Target: DUF1499 domain-containing protein from rosids (possibly a single domain of it): MWNYNGGRKKPVNREVAMEELLQVIKSTKPDKFTPRIMEIKNDYVRVEYEGPILGFVDDVEFWFPPGKDSLVEYRSASRLGSFDFDFNRKRIKALRQELEKKGWASKDSF

Starting binder: MIHNVNVKVLDKNGKELYNVDVELDEDYSAREFAEGLAEKVSDLSHLKFTAEQLKGAKVVVSVDGEPPFEAPIKPRHYPN

Folding the sequences together gives this model.
Amino acid sequence: MWNYNGGRKKPVNREVAMEELLQVIKSTKPDKFTPRIMEIKNDYVRVEYEGPILGFVDDVEFWFPPGKDSLVEYRSASRLGSFDFDFNRKRIKALRQELEKKGWASKDSF
Amino acid sequence: MIHNVNVKVLDKNGKELYNVDVELDEDYSAREFAEGLAEKVSDLSHLKFTAEQLKGAKVVVSVDGEPPFEAPIKPRHYPN
Repeated sequence: MWNYNGGRKKPVNREVAMEELLQVIKSTKPDKFTPRIMEIKNDYVRVEYEGPILGFVDDVEFWFPPGKDSLVEYRSASRLGSFDFDFNRKRIKALRQELEKKGWASKDSF
Repeated sequence: MIHNVNVKVLDKNGKELYNVDVELDEDYSAREFAEGLAEKVSDLSHLKFTAEQLKGAKVVVSVDGEPPFEAPIKPRHYPN
């Protein structure tokens, strides 16, 4: 779980945080997976990541729980098969690192 | 560490259906890549491979030019 204001003194609203998230998704290609934003709602984003090997696709989801300001929940998982070569964990780490440059923080680390 | 990984798919007659070279920051062995990819390939109905082409096929992986490892592609076992 991430906090989009946890690393900044001047908090931003959900709409700005969503724009920051979308910018980072579009600009980040961890392990050469190519993101494709499939769905955007006010509190939810779903992205497909297509890999460079055999066209494998992983799904990544983000949502902003109602009534919990500044929190974002996330999931990254492969569609089929249980083995993901650690790509899902590495993808989340890469996205987190870019978001931290914008003032986000991970709550799970503390 | 970044490794050079070659991934091939060969049909039952040894014909090369797929060949890619990639750089990956993963320390998996050729065996681990081949076995993991062979499991996932059984679900690749969206690729240009037919089920008949994949029957008896195998994944062949080489890491950093080391001797390759071959893993057979297993049939789909959804009720199993």

All structures and binding outcomes here were predicted by a model, and none was measured in an experiment.

## Step 1: E39L

E39L made no appreciable difference to the calculation. The starting binder could not be placed on the target with confidence, so its Glu39, in the first helix, had no contacts to compare. Leucine offered a hydrophobic side chain in place of a charged one but found no consistent partner on the target. The starting design remained the parent sequence.

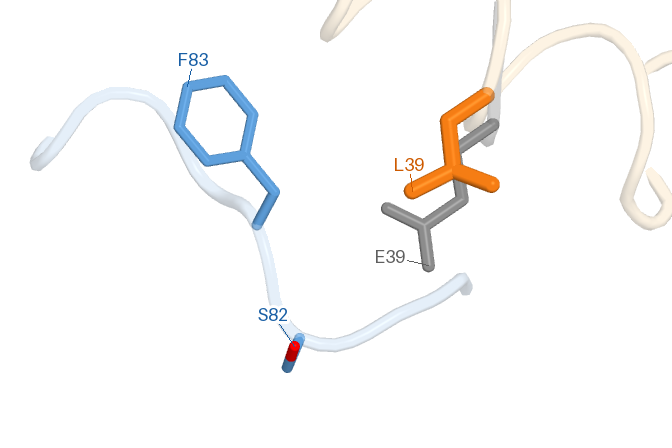
E39L near target Ser82 and Phe83, with the old side chain in gray, the new one in orange and target residues in blue. Only one of the repeated predictions is pictured each time, with dashes for its possible hydrogen bonds; the discussion ignores those that don't recur across predictions.

## Step 2: E32A

By the model, E32A left the binder about as likely to bind as before. It trimmed another glutamate in the first helix to a methyl group, but the binder's placement was uncertain with either residue. The substitution was dropped.

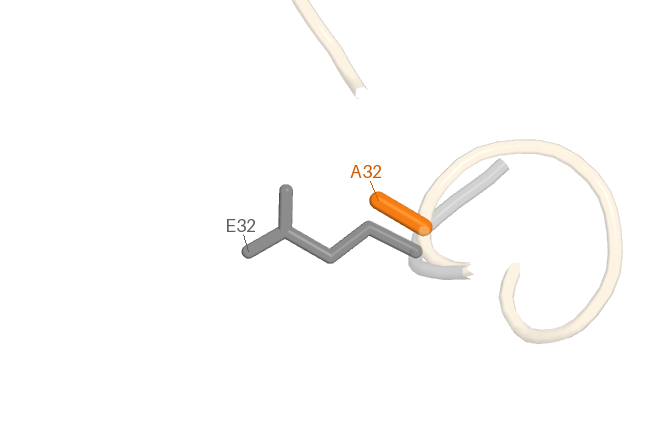
E32A, with no target residue close enough to be drawn.

## Step 3: V5I

V5I produced a large predicted gain. The model now settled on a pose, yet binder Ile5, in the first strand, made no persistent contact with the target, so direct contacts did not explain the result. Isoleucine keeps valine's strand-friendly branching and adds one carbon, which may have improved the binder's internal packing. This variant became the parent sequence.

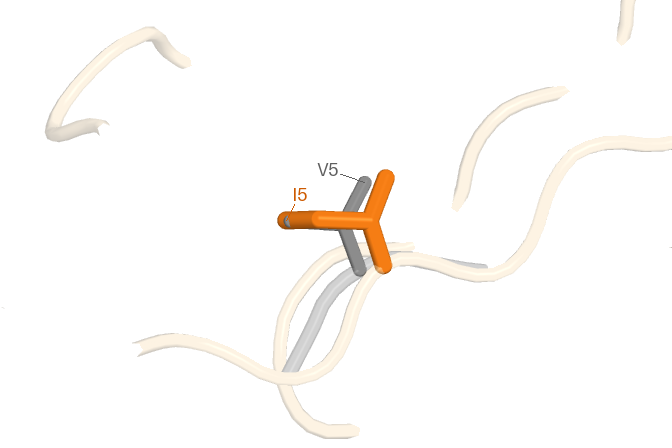
V5I, with no target residue near enough to appear.

## Step 4: Y28V/L44M

The calculation strongly disfavored Y28V/L44M. Both positions lay in binder loops, where Tyr28 had rested against target Phe85 and Leu44 against target Phe56. The smaller Val28 only grazed Phe85, and the flexible Met44 held no lasting contact. Weaker packing on these aromatic rings probably accounted for the loss, though the two effects could not be separated. Neither substitution was kept.

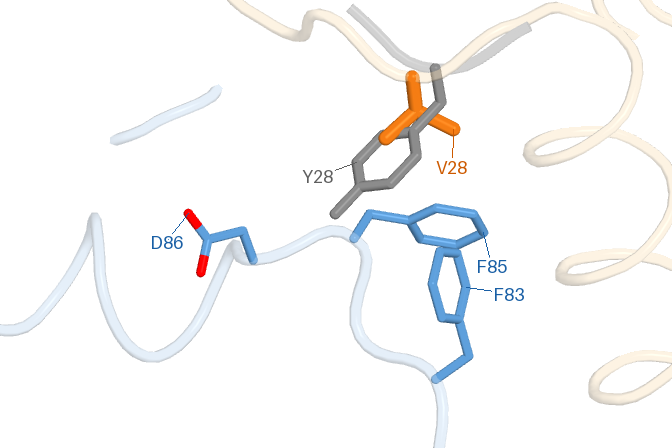
Y28V beside target Phe83, Phe85 and Asp86.

## Step 5: D43A

D43A was computed to be roughly neutral. Binder Asp43, in the first helix, had only brushed target Leu80, whereas alanine packed against it. A methyl group suits a leucine neighbor better than a carboxylate does, but this small contact brought no clear benefit, and the parent sequence stayed as it was.

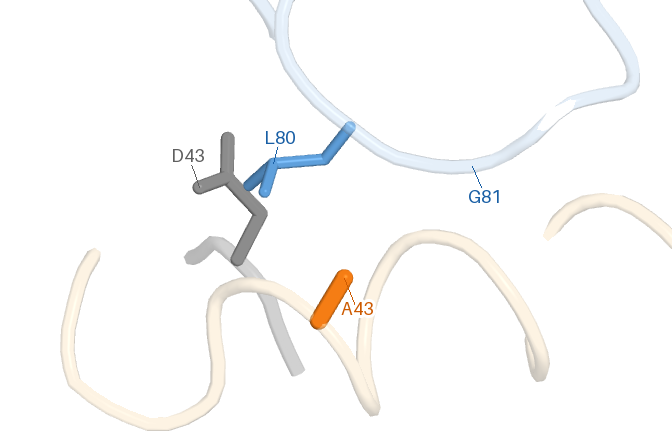
D43A near target Leu80 and Gly81, with the old binder laid onto the new pose.

## Step 6: E32L

E32L was inferior by the score and was discarded. Glutamate and leucine at this binder helix position both made only glancing contact with target Phe85, so the contacts did not account for the difference. One possibility was that leucine left hydrophobic surface exposed without reaching a useful partner.

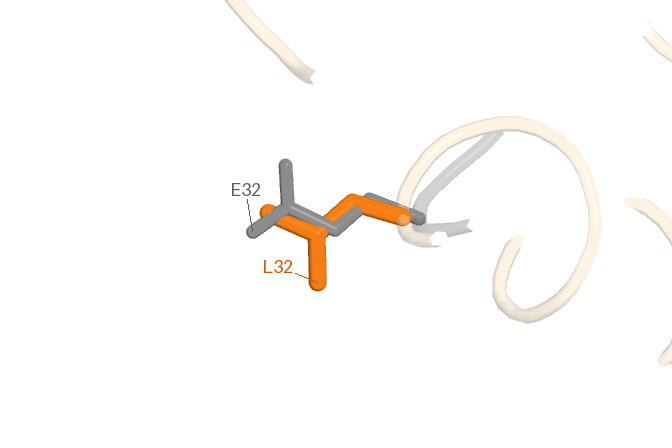
E32L, with no target residue within drawing range.

## Step 7: E26T/D43A

E26T/D43A was favored by the calculation. Binder Glu26, in a loop, had packed against target Phe85 and Phe87 and formed a salt bridge with target Lys90, but it also lay close to the like charge of target Asp31. The short, neutral Thr26 gave up all of this except a light touch on Lys90. Binder Ala43 merely skimmed target Leu80, as aspartate had, while binder Tyr28 gained packing against target Asp86.

Because D43A alone had been neutral on the same parent sequence, the gain probably came from E26T or from the combination. Relieving repulsion from Asp31 may have been worth more than the salt bridge. Both substitutions were carried forward.

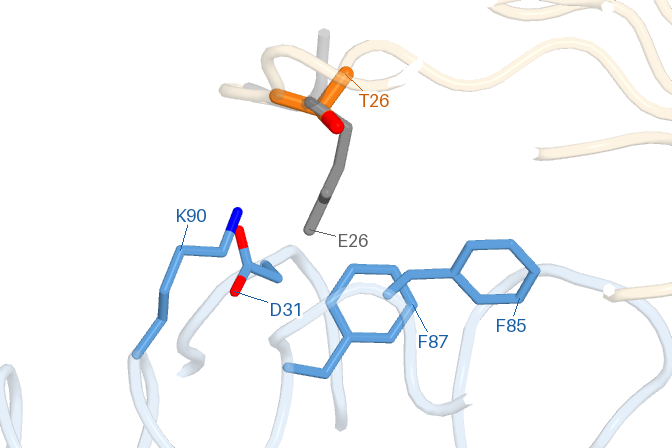
E26T among target Asp31, Phe85, Phe87 and Lys90.

## Step 8: V9A/V22I

With V9A/V22I, the binder was less likely to bind, by the model. In its first strand, Val9 had lightly touched target Leu54, and alanine lost that contact. In its second strand, Ile22 kept valine's packing on target Pro52 and Ile53 and also reached target Lys32. Binder Tyr18 gained a hydrogen bond to the Pro52 backbone as well.

These added contacts did not secure a better result. Alanine, which is small and less suited to strands, may have weakened the binder's sheet, but neither substitution was tested alone. Both were dropped.

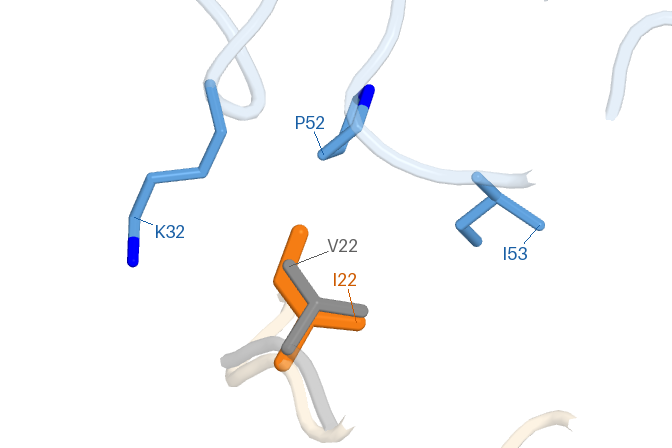
V22I against target Lys32, Pro52 and Ile53.

## Step 9: H46L/R76K

The score was essentially unchanged by H46L/R76K. Neither binder loop position engaged the target consistently, before or after. Binder Ala43 settled against target Leu80, but as in step 5, that contact came without a clear gain. The parent sequence was retained.

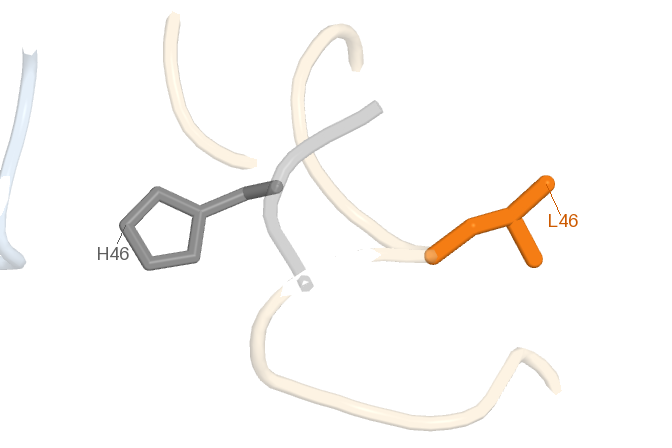
H46L, with the old binder laid onto the new pose and no target residue close enough to be drawn.

## Step 10: L24W

L24W was computed to be highly unfavorable. Binder Leu24, in the second strand, had packed against target Asp31 and Phe87. Tryptophan kept both contacts, reached target Pro52 and Ile53, and formed a hydrogen bond to the Asp31 backbone. Binder Val20, Lys40 and Val41 also gained packing on target Ile53, Phe85 and Leu54, respectively.

The added contacts could not explain such a loss. The bulky indole may have crowded a space suited to leucine and shifted the binder into a poorer overall fit. Leu24 was kept.

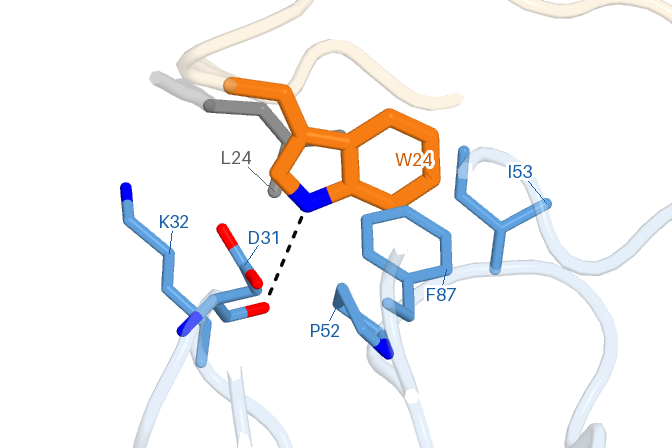
L24W among target Asp31, Lys32, Pro52, Ile53 and Phe87.

## Step 11: F33Y/L37I

A large predicted loss followed F33Y/L37I, both in the binder's first helix. Tyr33 packed on target Phe85 as phenylalanine had. Ile37 preserved leucine's contacts with target Ile53 and Phe85 but lost target Phe56. Elsewhere, binder Leu44 gained contact with target Gly55, while binder Tyr28 parted from target Asp86 and binder Phe49 from target Leu54.

Isoleucine branches closer to the backbone than leucine and may have fitted this surface poorly. The new hydroxyl at position 33 could also have been costly in hydrophobic surroundings. The pair was rejected.

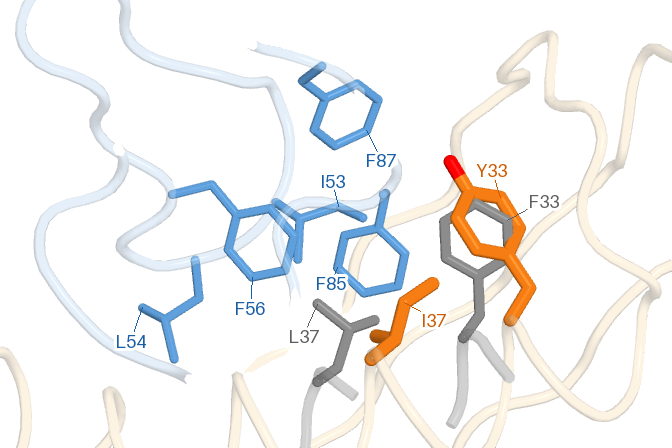
F33Y/L37I facing target Ile53, Leu54, Phe56, Phe85 and Phe87.

## Step 12: S45I/K48W

S45I/K48W was far inferior by the score and was not adopted. In the binder loop after the first helix, Ser45 had made no regular target contact, while Lys48 had packed against target Leu54, as lysine's long carbon chain allows. The variant could no longer be positioned reliably. Two bulkier hydrophobic residues may have distorted the loop, but no new contacts could be read to test that idea.

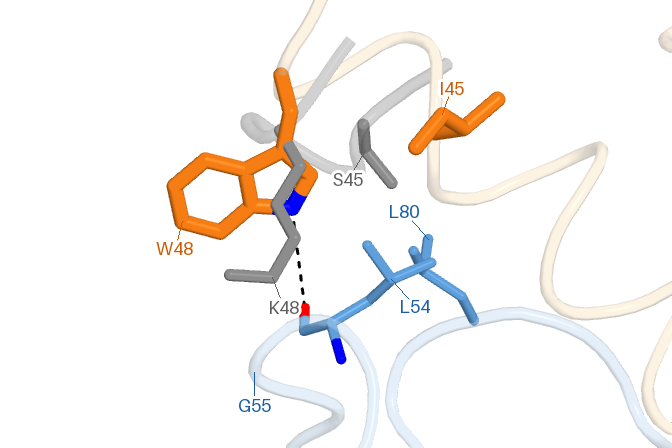
S45I/K48W near target Leu54, Gly55 and Leu80.

## Step 13: S45T

The calculation neither favored nor disfavored S45T. Like serine, threonine at this binder loop position stayed out of steady contact with the target. It retained the hydroxyl and added only a methyl group, which the loop appeared to tolerate. Ser45 remained in the parent sequence.

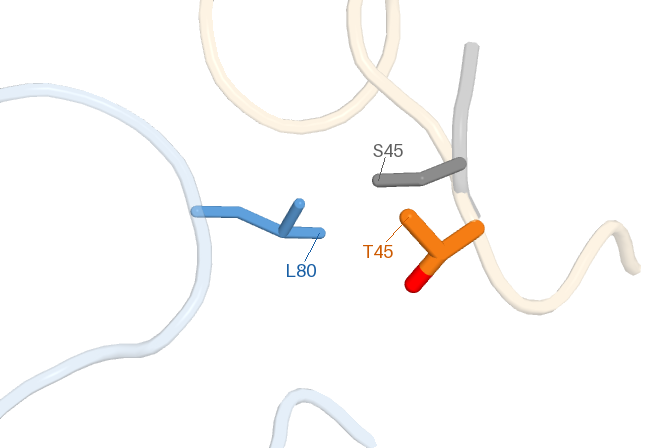
S45T near target Leu80.

## Step 14: L37Y/L47K

L37Y/L47K made the binder more likely to bind, by the model. Binder Leu37 had packed against target Ile53, Phe56 and Phe85. Tyrosine kept all of these and extended to target Leu54, and binder Val20 gained packing on Ile53. Position 47, in a binder loop, had no stable target contact as either leucine or lysine.

A flat aromatic ring plausibly covered this hydrophobic surface more fully. Lys47 may also have helped by putting a charged residue in an exposed loop, so the gain could not be assigned to Tyr37 alone. Both entered the parent sequence.

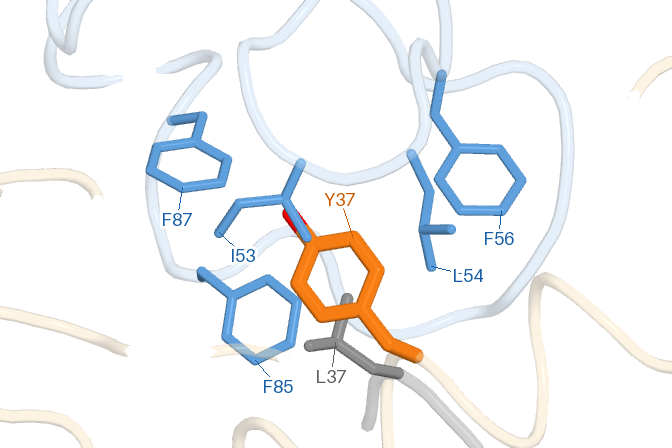
L37Y against target Ile53, Leu54, Phe56, Phe85 and Phe87.

## Step 15: F33I/K40Y

F33I/K40Y was heavily disfavored by the calculation. In the binder's helix, Phe33 had packed against target Phe85, which isoleucine scarcely reached. Tyr40 kept lysine's contact with target Phe56 and added target Leu80, while binder Val20 lost target Ile53. Losing the contact between the two phenylalanines was a plausible cause, although the rigid ring at position 40 may have contributed. Neither substitution was retained.

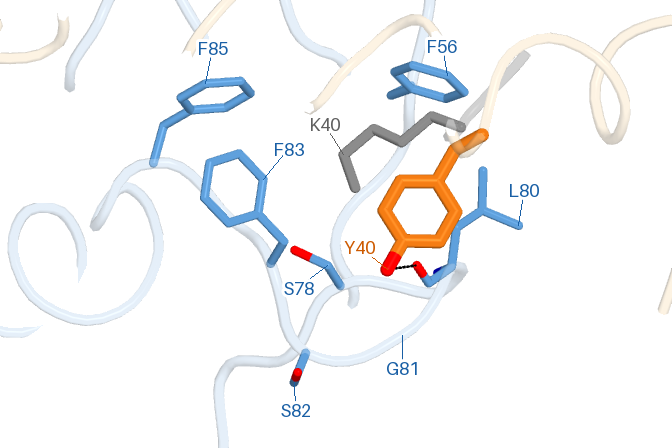
K40Y near target Phe56, Leu80, Phe83 and Phe85.

## Step 16: Y28R/K40I

Y28R/K40I brought a steep predicted loss and was set aside. Binder Tyr28 had lain against target Phe83 and Phe85, and binder Lys40 against target Phe56. After the substitutions, the model found no dependable pose. Arginine put a charge in place of an aromatic ring, and isoleucine lacked lysine's reach and flexibility, so either could have disrupted the packing.

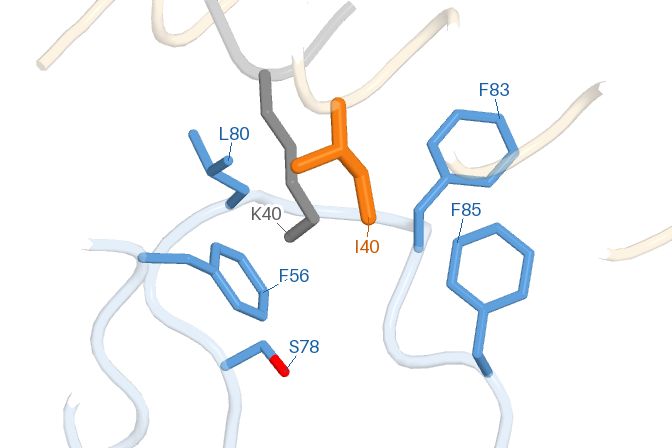
K40I near target Phe56, Ser78, Leu80, Phe83 and Phe85.

## Step 17: E23R/Y37W

E23R/Y37W was computed to be unfavorable. Binder Trp37 contacted the same target residues as tyrosine: Ile53, Leu54, Phe56 and Phe85. In the binder's second strand, position 23 only brushed target Lys32 with either side chain. The unchanged contacts left the cause open, but arginine brought a positive charge near that lysine, and tryptophan added bulk without a new partner. The parent sequence was kept.

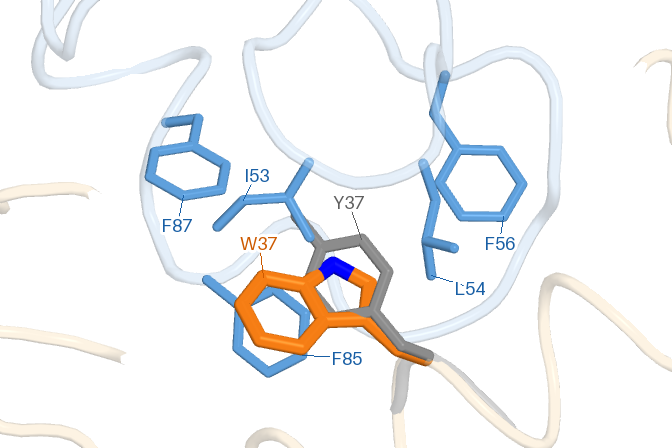
Y37W beside target Ile53, Leu54, Phe56, Phe85 and Phe87.

## The resulting design

The best design came from step 14 and carried V5I/E26T/L37Y/D43A/L47K. It was far superior to the start by the score, and its interface was predicted with confidence.

Final binder: MIHNINVKVLDKNGKELYNVDVELDTDYSAREFAEGYAEKVSALSHKKFTAEQLKGAKVVVSVDGEPPFEAPIKPRHYPN

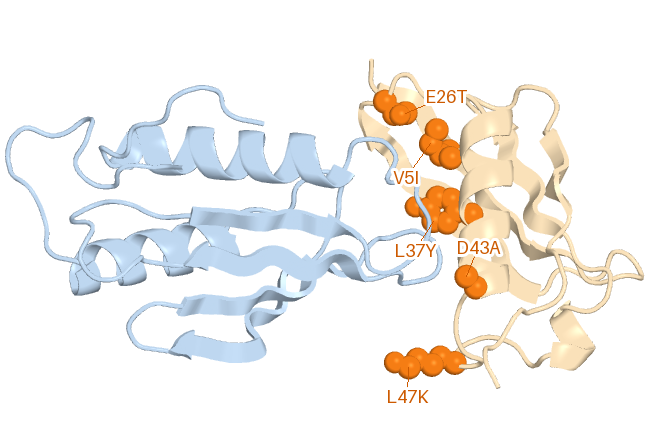
The whole final complex, with the target in pale blue, the binder in pale orange and the side chains that differ from the start as orange spheres.

## What the predictions favored

The predictions favored hydrophobic and aromatic packing against two target loops, one spanning Pro52 to Phe56 and the other holding Leu80, Phe83 and Phe85. Binder Tyr37 bridged them, touching Ile53, Leu54, Phe56 and Phe85. The best design had tyrosine there, while binder Tyr28 and Phe33 supplied further aromatic rings against Phe85. Every variant that replaced either of those two fared much worse, though always alongside a second substitution.

The binder's strands contributed modestly sized aliphatic side chains. Val7, Val20 and Val22 covered target Ile53, Val9 met target Leu54, and Leu24 lay against target Asp31 and Phe87. Binder Tyr18, Lys48 and Phe49 also surrounded Leu54, while binder Lys40, Val41 and Leu44 covered target Phe56, and Ala43 and Leu44 met target Leu80. Hydrogen bonds joined binder Tyr18 to the Leu54 backbone and the backbone of binder Asp25 to target Lys90.

The model also favored isoleucine at binder position 5, apparently indirectly, and the variant with a small, neutral residue at position 26 near target Asp31. It disfavored tryptophan at position 24 and leucine at position 32. Paired substitutions suggested further caution about replacing Lys40, shrinking Val9 or adding bulky hydrophobic residues to the loop around Lys48. Overall, the predictions favored side chains sized to fit the target's hydrophobic loops, and extra contacts alone did not ensure a gain.